# Mutating a minibinder against a DUF1492 protein

The target was a protein from Eubacteriales bacteria that contains DUF1492, a domain of unknown function. The site was a largely helical surface where hydrophobic side chains lay among charged and polar ones.

Target sequence: MSDKYKDIKKYLNRAYKCTRKKEMLEREYKQKQREVGNIRICYDEIKTNLINSKVEDKALELIKLKNDIDLHNIEIGRLRKEIEGVIDKLEDENHKKILKLRYLEYRKWRSIAEILGYTERHTGRLYNKALEEIEKIIKDVL

Starting binder, 84 residues: DDFSLEEIEEMMKRLLRNNDSDFLIYIVLIVIRRLRKTAPPSEFRAFLENFIEFVEEVENEKYEEFYDELEEMLEEVEEEDEDD

Computed backbone of the complex, before any changes:
């Protein structure tokens, strides 16, 4: 229970969490879409009421899922802009880069170290310093 | 959970502003047909009139057949109301 930066990490991770939720909804949407099938629009079938009740129920579920997916996309965009704006207030370019790679590009730590050209241990020290600096900015905004 | 007619209308409008896939148009039509069967006739007629105006205002060429189908449905609904 000694992670000083737990709340700051949670704040910065909001775009990733929202992205993961959207991806889960997209998988569910694709599964239900396959259950309805790839039917070209057939106005005669709709006009004559030949669509069975199972398809009608799934159509409403698909509307709700697609709406949820689209709302998550909007929120992801908003969160990314907010988080990038906070990161961009940092003075140190290495602090900016490590936080962007982690929280806006969702990279694993090994990949971040490779991109920066550092050891994982040095990357961890740089990250902790970046968190210290961005905490000052977040406290002024929040 | 059961969504109100207004809630379903809002969802469908949002979808059609942001997406114009043939599949989404198809499932929206299916949902509208279901609402015609389940909603009170006067509420459905008002919804359909407003929704047709919305589709026209979007001005998307992919919605031309969709618009025509909705107008035909409105004519059918108006004829049913006049019998009472």
């Amino acid at each position: 229970m000694s992670d000083k930066y737990k709340d700051i990490k949670k704040y910065l991770n909001r775009a990733y969490k929202c992205t993961r939720k959207k991806e889960m909804l997209e998988r569910e949407y694709k599964q239900k879409q396959r259950e309805v099938g790839n039917i070209r629009i057939c106005y005669d079938e709709i006009k004559t009421n030949l669509i069975n009740s199972k398809v009608e129920d799934k159509a409403l579920e698909l509307i709700k899922l697609k709406n949820d997916i689209d709302l998550h996309n909007i929120e992801i965009g908003r969160l990314r802009k907010e988080i990038e704006g906070v990161i961009d207030k940092l003075e140190d370019e290495n602090h900016k880069k490590i936080l962007k790679l982690r929280y806006l590009e969702y990279r694993k730590w090994r990949s971040i170290a490779e991109i920066l050209g550092y050891t994982e241990r040095h990357t961890g020290r740089l990250y902790n310093k970046a968190l210290e600096e961005i905490e000052k900015i977040i406290k002024d905004v929040l | 959970d059961d969504f109100s007619l207004e809630e379903i209308e809002e969802m469908m409008k949002r979808l059609l502003r942001n997406n114009d896939s043939d599949f989404l148009i198809y499932i929206v039509l299916i949902v509208i047909r279901r609402l015609r069967k389940t909603a009170p006739p006067s509420e459905f007629r008002a919804f359909l009139e407003n929704f047709i105006e919305f589709v026209e205002e979007v001005e998307n060429e992919k919605y031309e057949e969709f618009y025509d189908e909705l107008e035909e449905m409105l004519e059918e609904v108006e004829e049913e109301d006049e019998d009472d």

The binder's first two helices made most of the contact, covering the target's Ala59, Leu60, Leu62 and Ile63, while its fourth helix reached the target's Tyr43 and Lys47. Each mutant was built on the best binder so far, the working design, and compared with it. All structures and outcomes here came from computational prediction, and no binding was measured.

Mutant 1. Leucine in place of Glu69 was expected to leave binding as it was. In the binder's fourth helix, glutamate had rested against the target's Tyr43 and Lys47, and leucine did the same. Either side chain could apparently supply that contact, and the mutation was not kept.

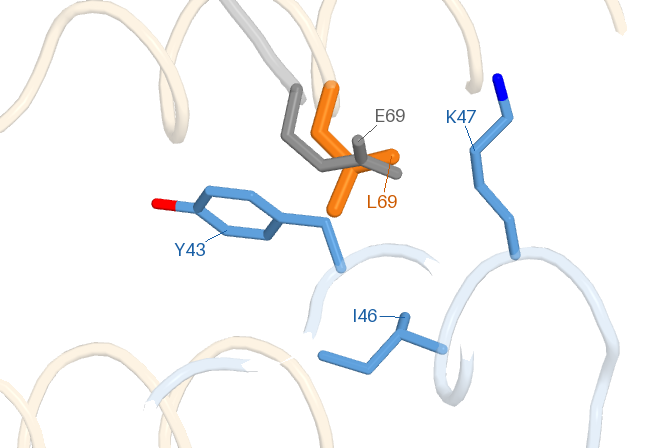
Leucine (orange) in place of Glu69 (gray), with the target's Tyr43, Ile46 and Lys47 in blue. Each close-up shows one of several predicted models, with close polar atoms joined by dashes; some don't hold up in repeat predictions, and the text doesn't count them.

Mutant 2. Carrying histidine in place of Arg14, the binder was predicted to bind like the working design. This first-helix arginine had hydrogen-bonded to the target's Asn67 and touched its Leu71. Histidine bonded to the target's Asp70 instead, seemingly an even trade, so arginine stayed.

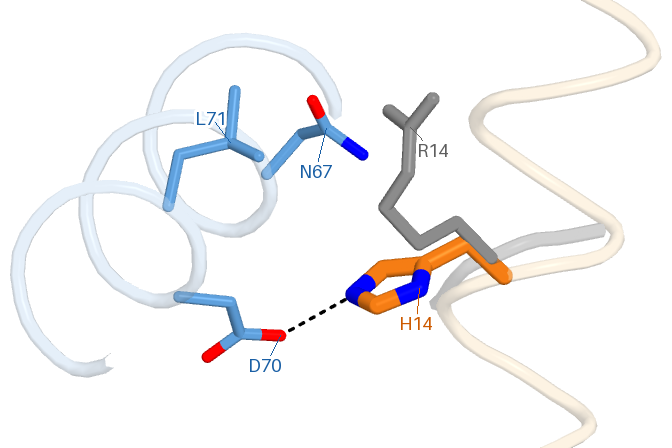
Histidine in place of Arg14, near the target's Asn67, Asp70 and Leu71.

Mutant 3. Against the target, the variant with tyrosine in place of Glu72 performed on par with the working design in the model. The fourth helix lost a salt bridge to the target's Lys47, and tyrosine found no lasting partner. That bridge probably contributed little. The mutation was set aside.

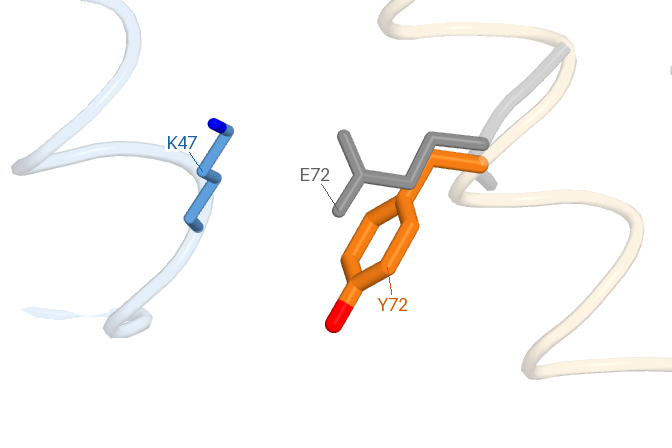
Tyrosine in place of Glu72, with the target's Lys47.

Mutant 4. Aspartate in place of Glu65 gave a binder likely on par with the working design. Both acids lay against the target's Tyr43 from the fourth helix, so one carbon less seemed to matter little. Glutamate was retained.

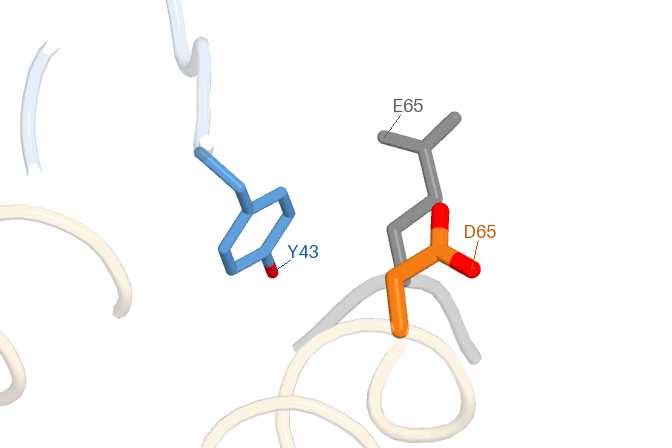
Aspartate in place of Glu65, beside the target's Tyr43.

Mutant 5. Glutamate in place of Asp22 was expected to make no real difference to binding. At this position early in the second helix, neither residue held a consistent contact with the target. A few contacts elsewhere dropped away without apparent cost, and the working design stood.

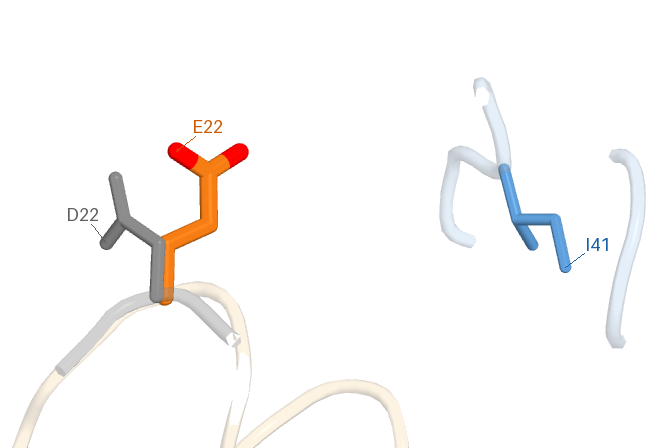
Glutamate in place of Asp22, with the target's Ile41.

Mutant 6. With isoleucine in place of Tyr26, the binder was predicted to bind better than the working design. Tyrosine had only grazed the target's Ile41 and Ile46, whereas isoleucine settled against its Ile39, Arg40 and Tyr43. The binder's Phe23, Ile27 and Ile30, also on the second helix, now reached Ile39 too. The compact, branched side chain probably let a hydrophobic cluster close around that target residue. This mutant became the working design.

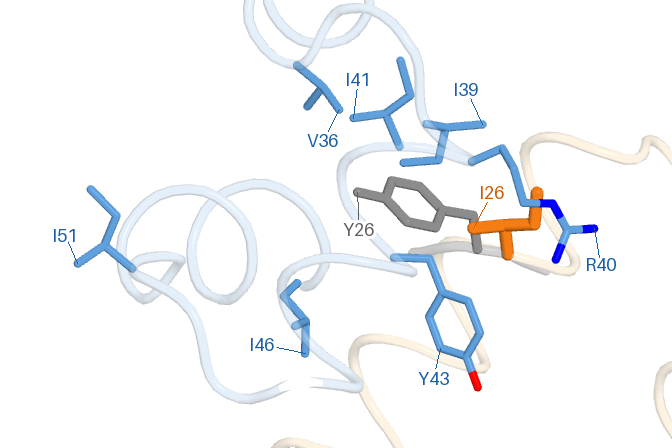
Isoleucine in place of Tyr26, among target residues including Ile39, Arg40, Ile41, Tyr43 and Ile46.

Mutant 7. The variant with glutamine in place of Arg14 outperformed the working design in the prediction. Arginine's hydrogen bond to the target's Asn67 gave way to simple packing, and the backbone of the binder's Leu15 gained a hydrogen bond to that asparagine. Glutamine may have let the first helix sit more favorably, though shortening alone was an unlikely explanation, since histidine had not helped earlier. Gln14 joined Ile26 in the working design.

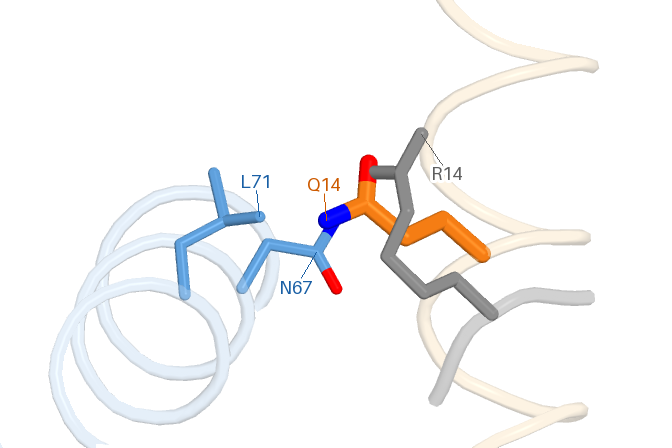
Glutamine in place of Arg14, near the target's Asn67 and Leu71.

Mutant 8. Leucine in place of Ile30 made for what was likely a far poorer binder. From the second helix, isoleucine had contacted the target's Ile39, Ile46, Glu56 and Ala59. Leucine kept Ile46 and Ala59 and reached Ile51, but let go of Ile39 and Glu56. The two side chains are isomers, so the position of the branch seemed to govern the fit. Isoleucine stayed.

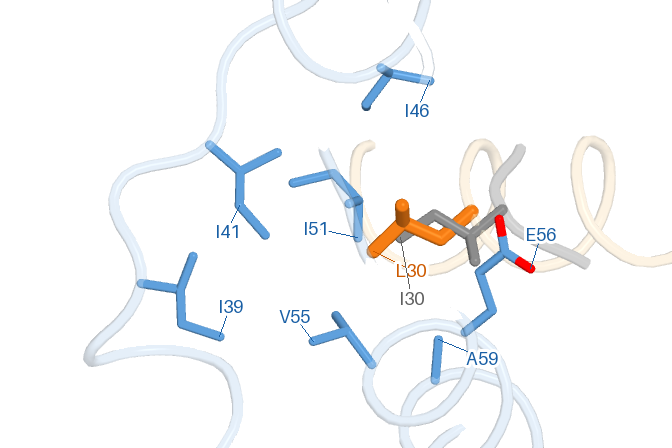
Leucine in place of Ile30, with target residues including Ile39, Ile46, Ile51, Glu56 and Ala59.

Mutant 9. Leucine in place of Ile27 was expected to leave binding about the same. It lost touch with the target's Ile39 but preserved the packing against its Ala59, Leu62 and Ile63. The swap that was costly one helical turn away was tolerated here, perhaps because those remaining contacts mattered most. It was not adopted.

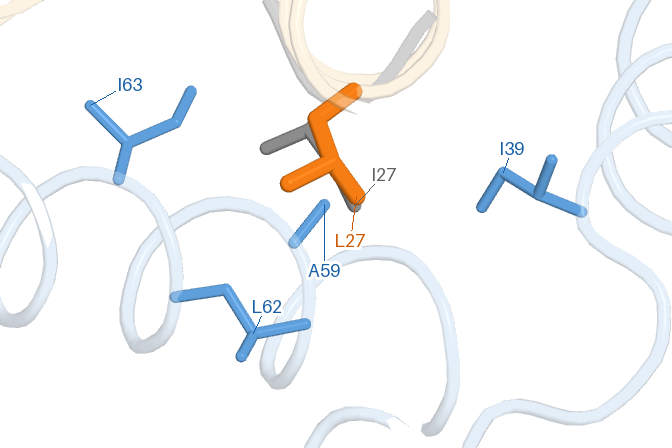
Leucine in place of Ile27, facing the target's Ile39, Ala59, Leu62 and Ile63.

Mutant 10. Carrying alanine in place of Arg33, the binder was predicted to bind much worse than the working design. This second-helix arginine had leaned on the target's Ile46, which alanine could scarcely reach. Arginine has a long hydrocarbon stem, and losing that cover for a hydrophobic residue may have been part of the cost. The mutation was dropped.

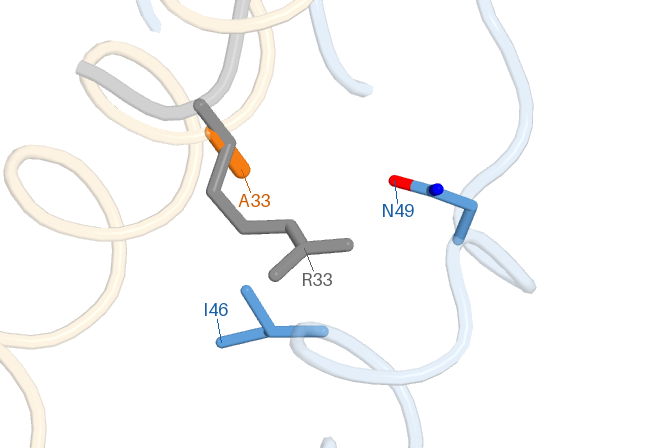
Alanine in place of Arg33, near the target's Ile46 and Asn49.

Mutant 11. The variant with threonine in place of Glu69 performed worse than the working design in the model. By now, glutamate had a hydrogen bond to the target's Tyr43 and a salt bridge to its Lys47. Threonine touched both residues but made neither bond. That could explain why it was costly while leucine, tested before those bonds appeared, was not. Glutamate was kept.

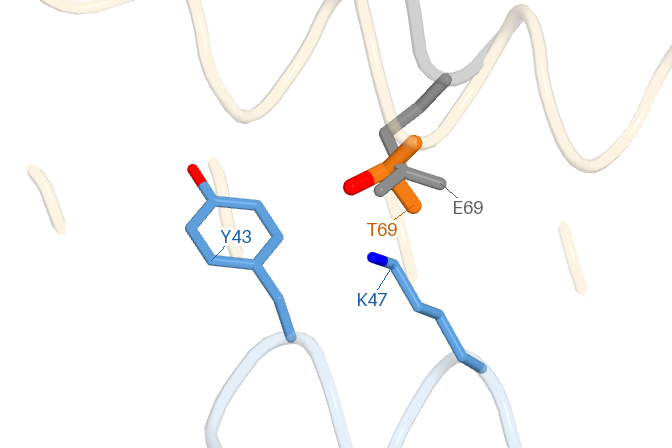
Threonine in place of Glu69, beside the target's Tyr43 and Lys47.

Mutant 12. Valine in place of Leu24 yielded a likely poorer binder. Leucine had extended from the second helix to the target's Tyr29 and Lys66, while the shorter valine only brushed Tyr29. Hydrophobic character without the reach was apparently insufficient, and the mutant was discarded.

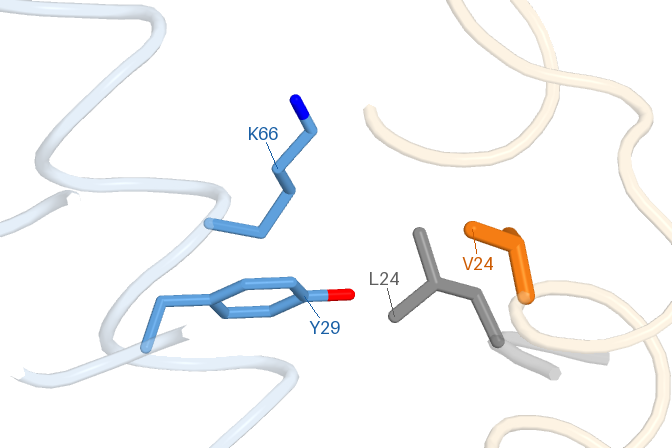
Valine in place of Leu24, with the target's Tyr29 and Lys66.

Mutant 13. Serine in place of Leu24 was expected to weaken binding greatly. Small and polar, it held on to neither the target's Tyr29 nor its Lys66, and the binder's Leu15 also lost the target's Ile63. Together with valine, this suggested that the penalty grew as hydrophobic bulk was removed. Leucine remained.

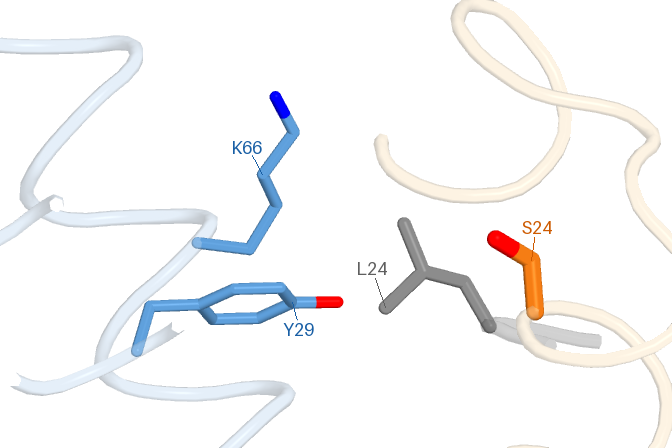
Serine in place of Leu24, with the target's Tyr29 and Lys66.

Mutant 14. With leucine in place of Val28, the binder was predicted to bind far worse than the working design. Valine, in the second helix, had hardly met the target's Ile63, and leucine packed against it. However, the binder's Ile8 lost the target's Leu60, and the backbone hydrogen bonds from binder Met11 and Leu15 to target Asn67 disappeared. The added bulk may have nudged the first helix, and the mutation was rejected.

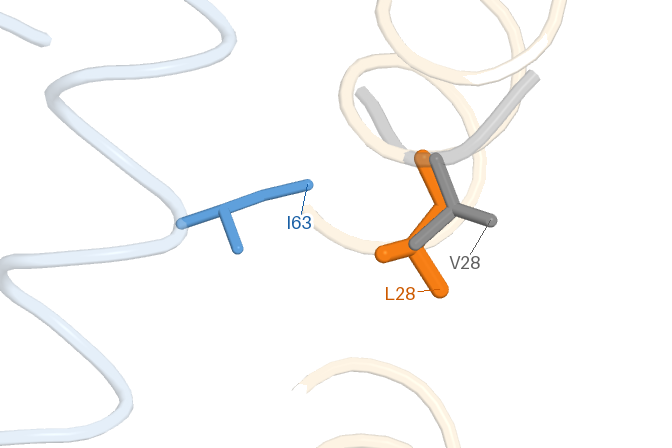
Leucine in place of Val28, next to the target's Ile63.

Mutant 15. The variant with lysine in place of Leu15 fell far below the working design in the prediction. Leucine had anchored the first helix against the target's Ile63, Lys66 and Asn67. Lysine hydrogen-bonded to Asn67 and formed a salt bridge with the target's Asp70, but abandoned Ile63, while the binder's Asn19 lost its own bond to Asp70. The new charge pair apparently could not replace the hydrophobic contact, so leucine stayed.

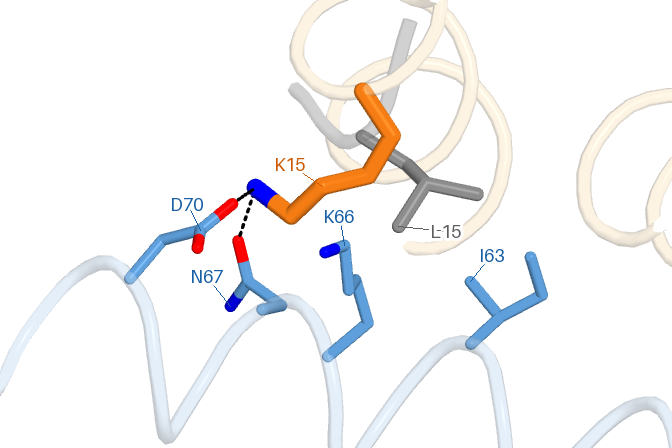
Lysine in place of Leu15, among the target's Ile63, Lys66, Asn67 and Asp70.

Mutant 16. Leucine in place of Phe23 gave what was probably a much poorer binder. Near the start of the second helix, the aromatic ring had spanned the target's Gln33, Ile39 and Leu62. Leucine kept only Gln33, seemingly too small to bridge the hydrophobic partners. It was not carried forward.

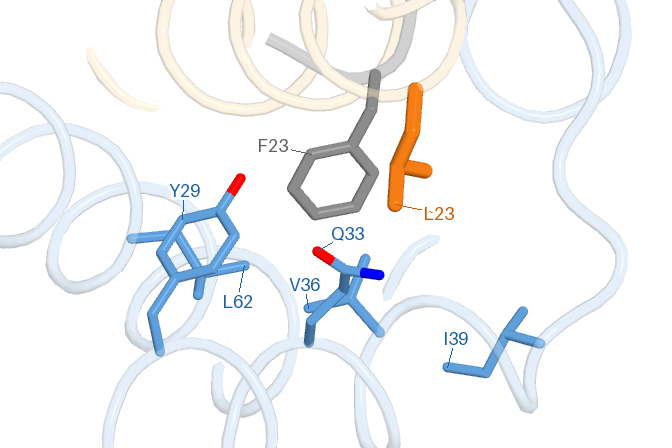
Leucine in place of Phe23, with target residues including Gln33, Ile39 and Leu62.

Mutant 17. Valine in place of Met11 was expected to weaken binding. Methionine had lain along the target's Lys64, with its backbone hydrogen-bonded to the target's Asn67. Valine merely touched Asn67. A short, branched residue probably suited this part of the first helix less than a long, flexible one, and methionine was retained.

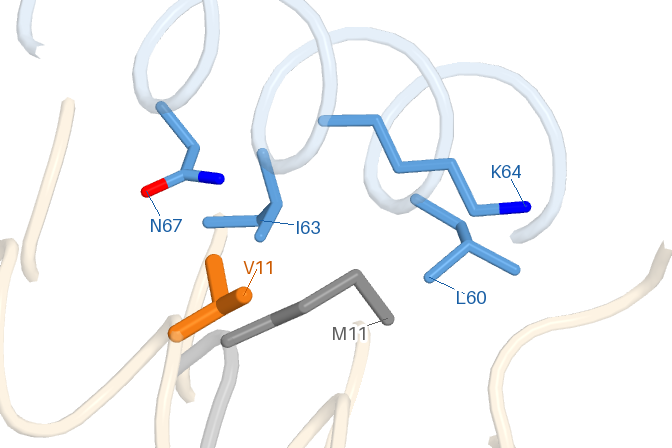
Valine in place of Met11, near the target's Leu60, Ile63, Lys64 and Asn67.

Mutant 18. Carrying lysine in place of Arg33, the binder was predicted to bind worse than the working design. Lysine still packed against the target's Ile46 and added hydrogen bonds to that residue's backbone and to the target's Asn49, although the binder's Leu29 lost the target's Tyr43. The contacts did not clearly explain the decline. Lysine cost less than alanine had, consistent with length being useful, but arginine stayed.

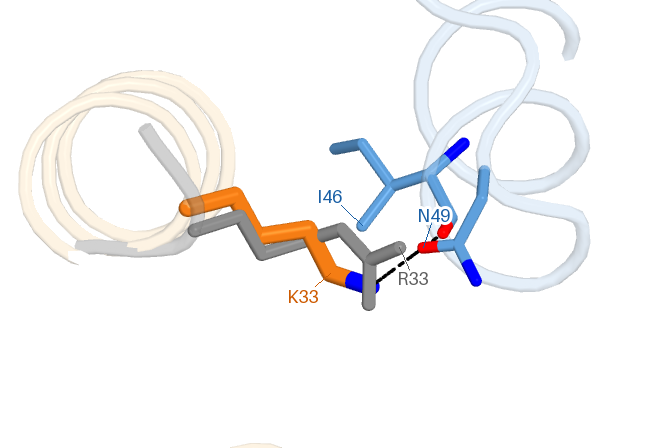
Lysine in place of Arg33, with the target's Ile46 and Asn49.

Mutant 19. The variant with tryptophan in place of Val31 performed far worse than the working design in the model. Valine had fitted against the target's Ala59 and Ile63 from the second helix. Tryptophan also reached the target's Leu60, but the binder shifted position: its Phe3 and Met11 lost the target's Lys64, and its Ile8 lost Leu60. The ring was probably too large for the space, and the mutation was dropped.

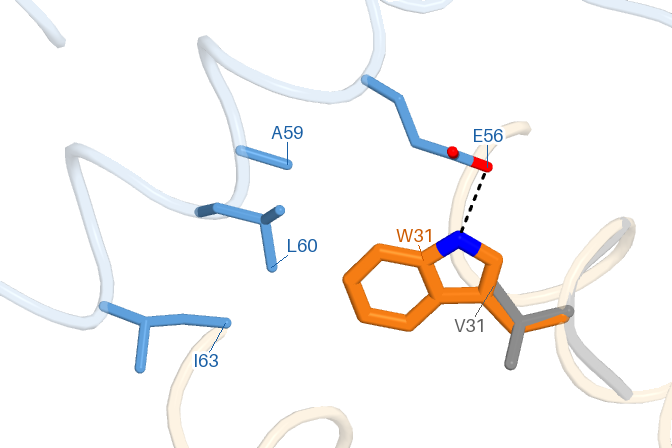
Tryptophan in place of Val31, with the old binder overlaid on the new pose and the target's Glu56, Ala59, Leu60 and Ile63 shown.

The best design overall was mutant 7, with isoleucine in place of Tyr26 and glutamine in place of Arg14. It was predicted to bind better than the starting binder, and its interface was modelled with confidence.

Final binder: DDFSLEEIEEMMKQLLRNNDSDFLIIIVLIVIRRLRKTAPPSEFRAFLENFIEFVEEVENEKYEEFYDELEEMLEEVEEEDEDD

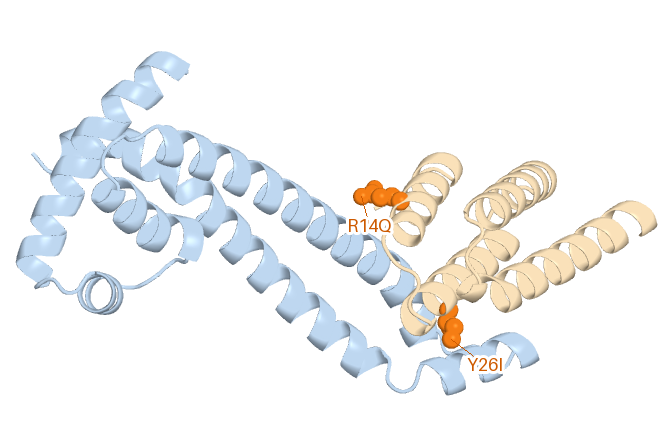
The final complex, with the target in pale blue, the binder in pale orange and the mutated side chains, Gln14 and Ile26, as orange spheres.

For this target, the predictions favored a closely fitted hydrophobic face on the binder's second helix. Around the target's Ile39, that meant an aromatic ring at binder position 23 and isoleucines at 26 and 30, while position 27 accepted isoleucine or leucine. Position 24 needed leucine's reach toward the target's Tyr29 and Lys66, and positions 28 and 31, near the target's Ile63, did better with valine than with the larger residues tried.

On the first helix, the predictions favored methionine at 11, glutamine at 14 and hydrophobic leucine at 15, gathered around the target's Asn67. They also preferred the binder's Arg33 over the target's Ile46, and its Glu69 beside the target's Tyr43 and Lys47. Binder positions 22, 65 and 72 were indifferent to the mutations tried. The changes to avoid were shrinking the well-packed side chains, crowding the space near the target's Ile63, and giving up hydrophobic contact there for a salt bridge.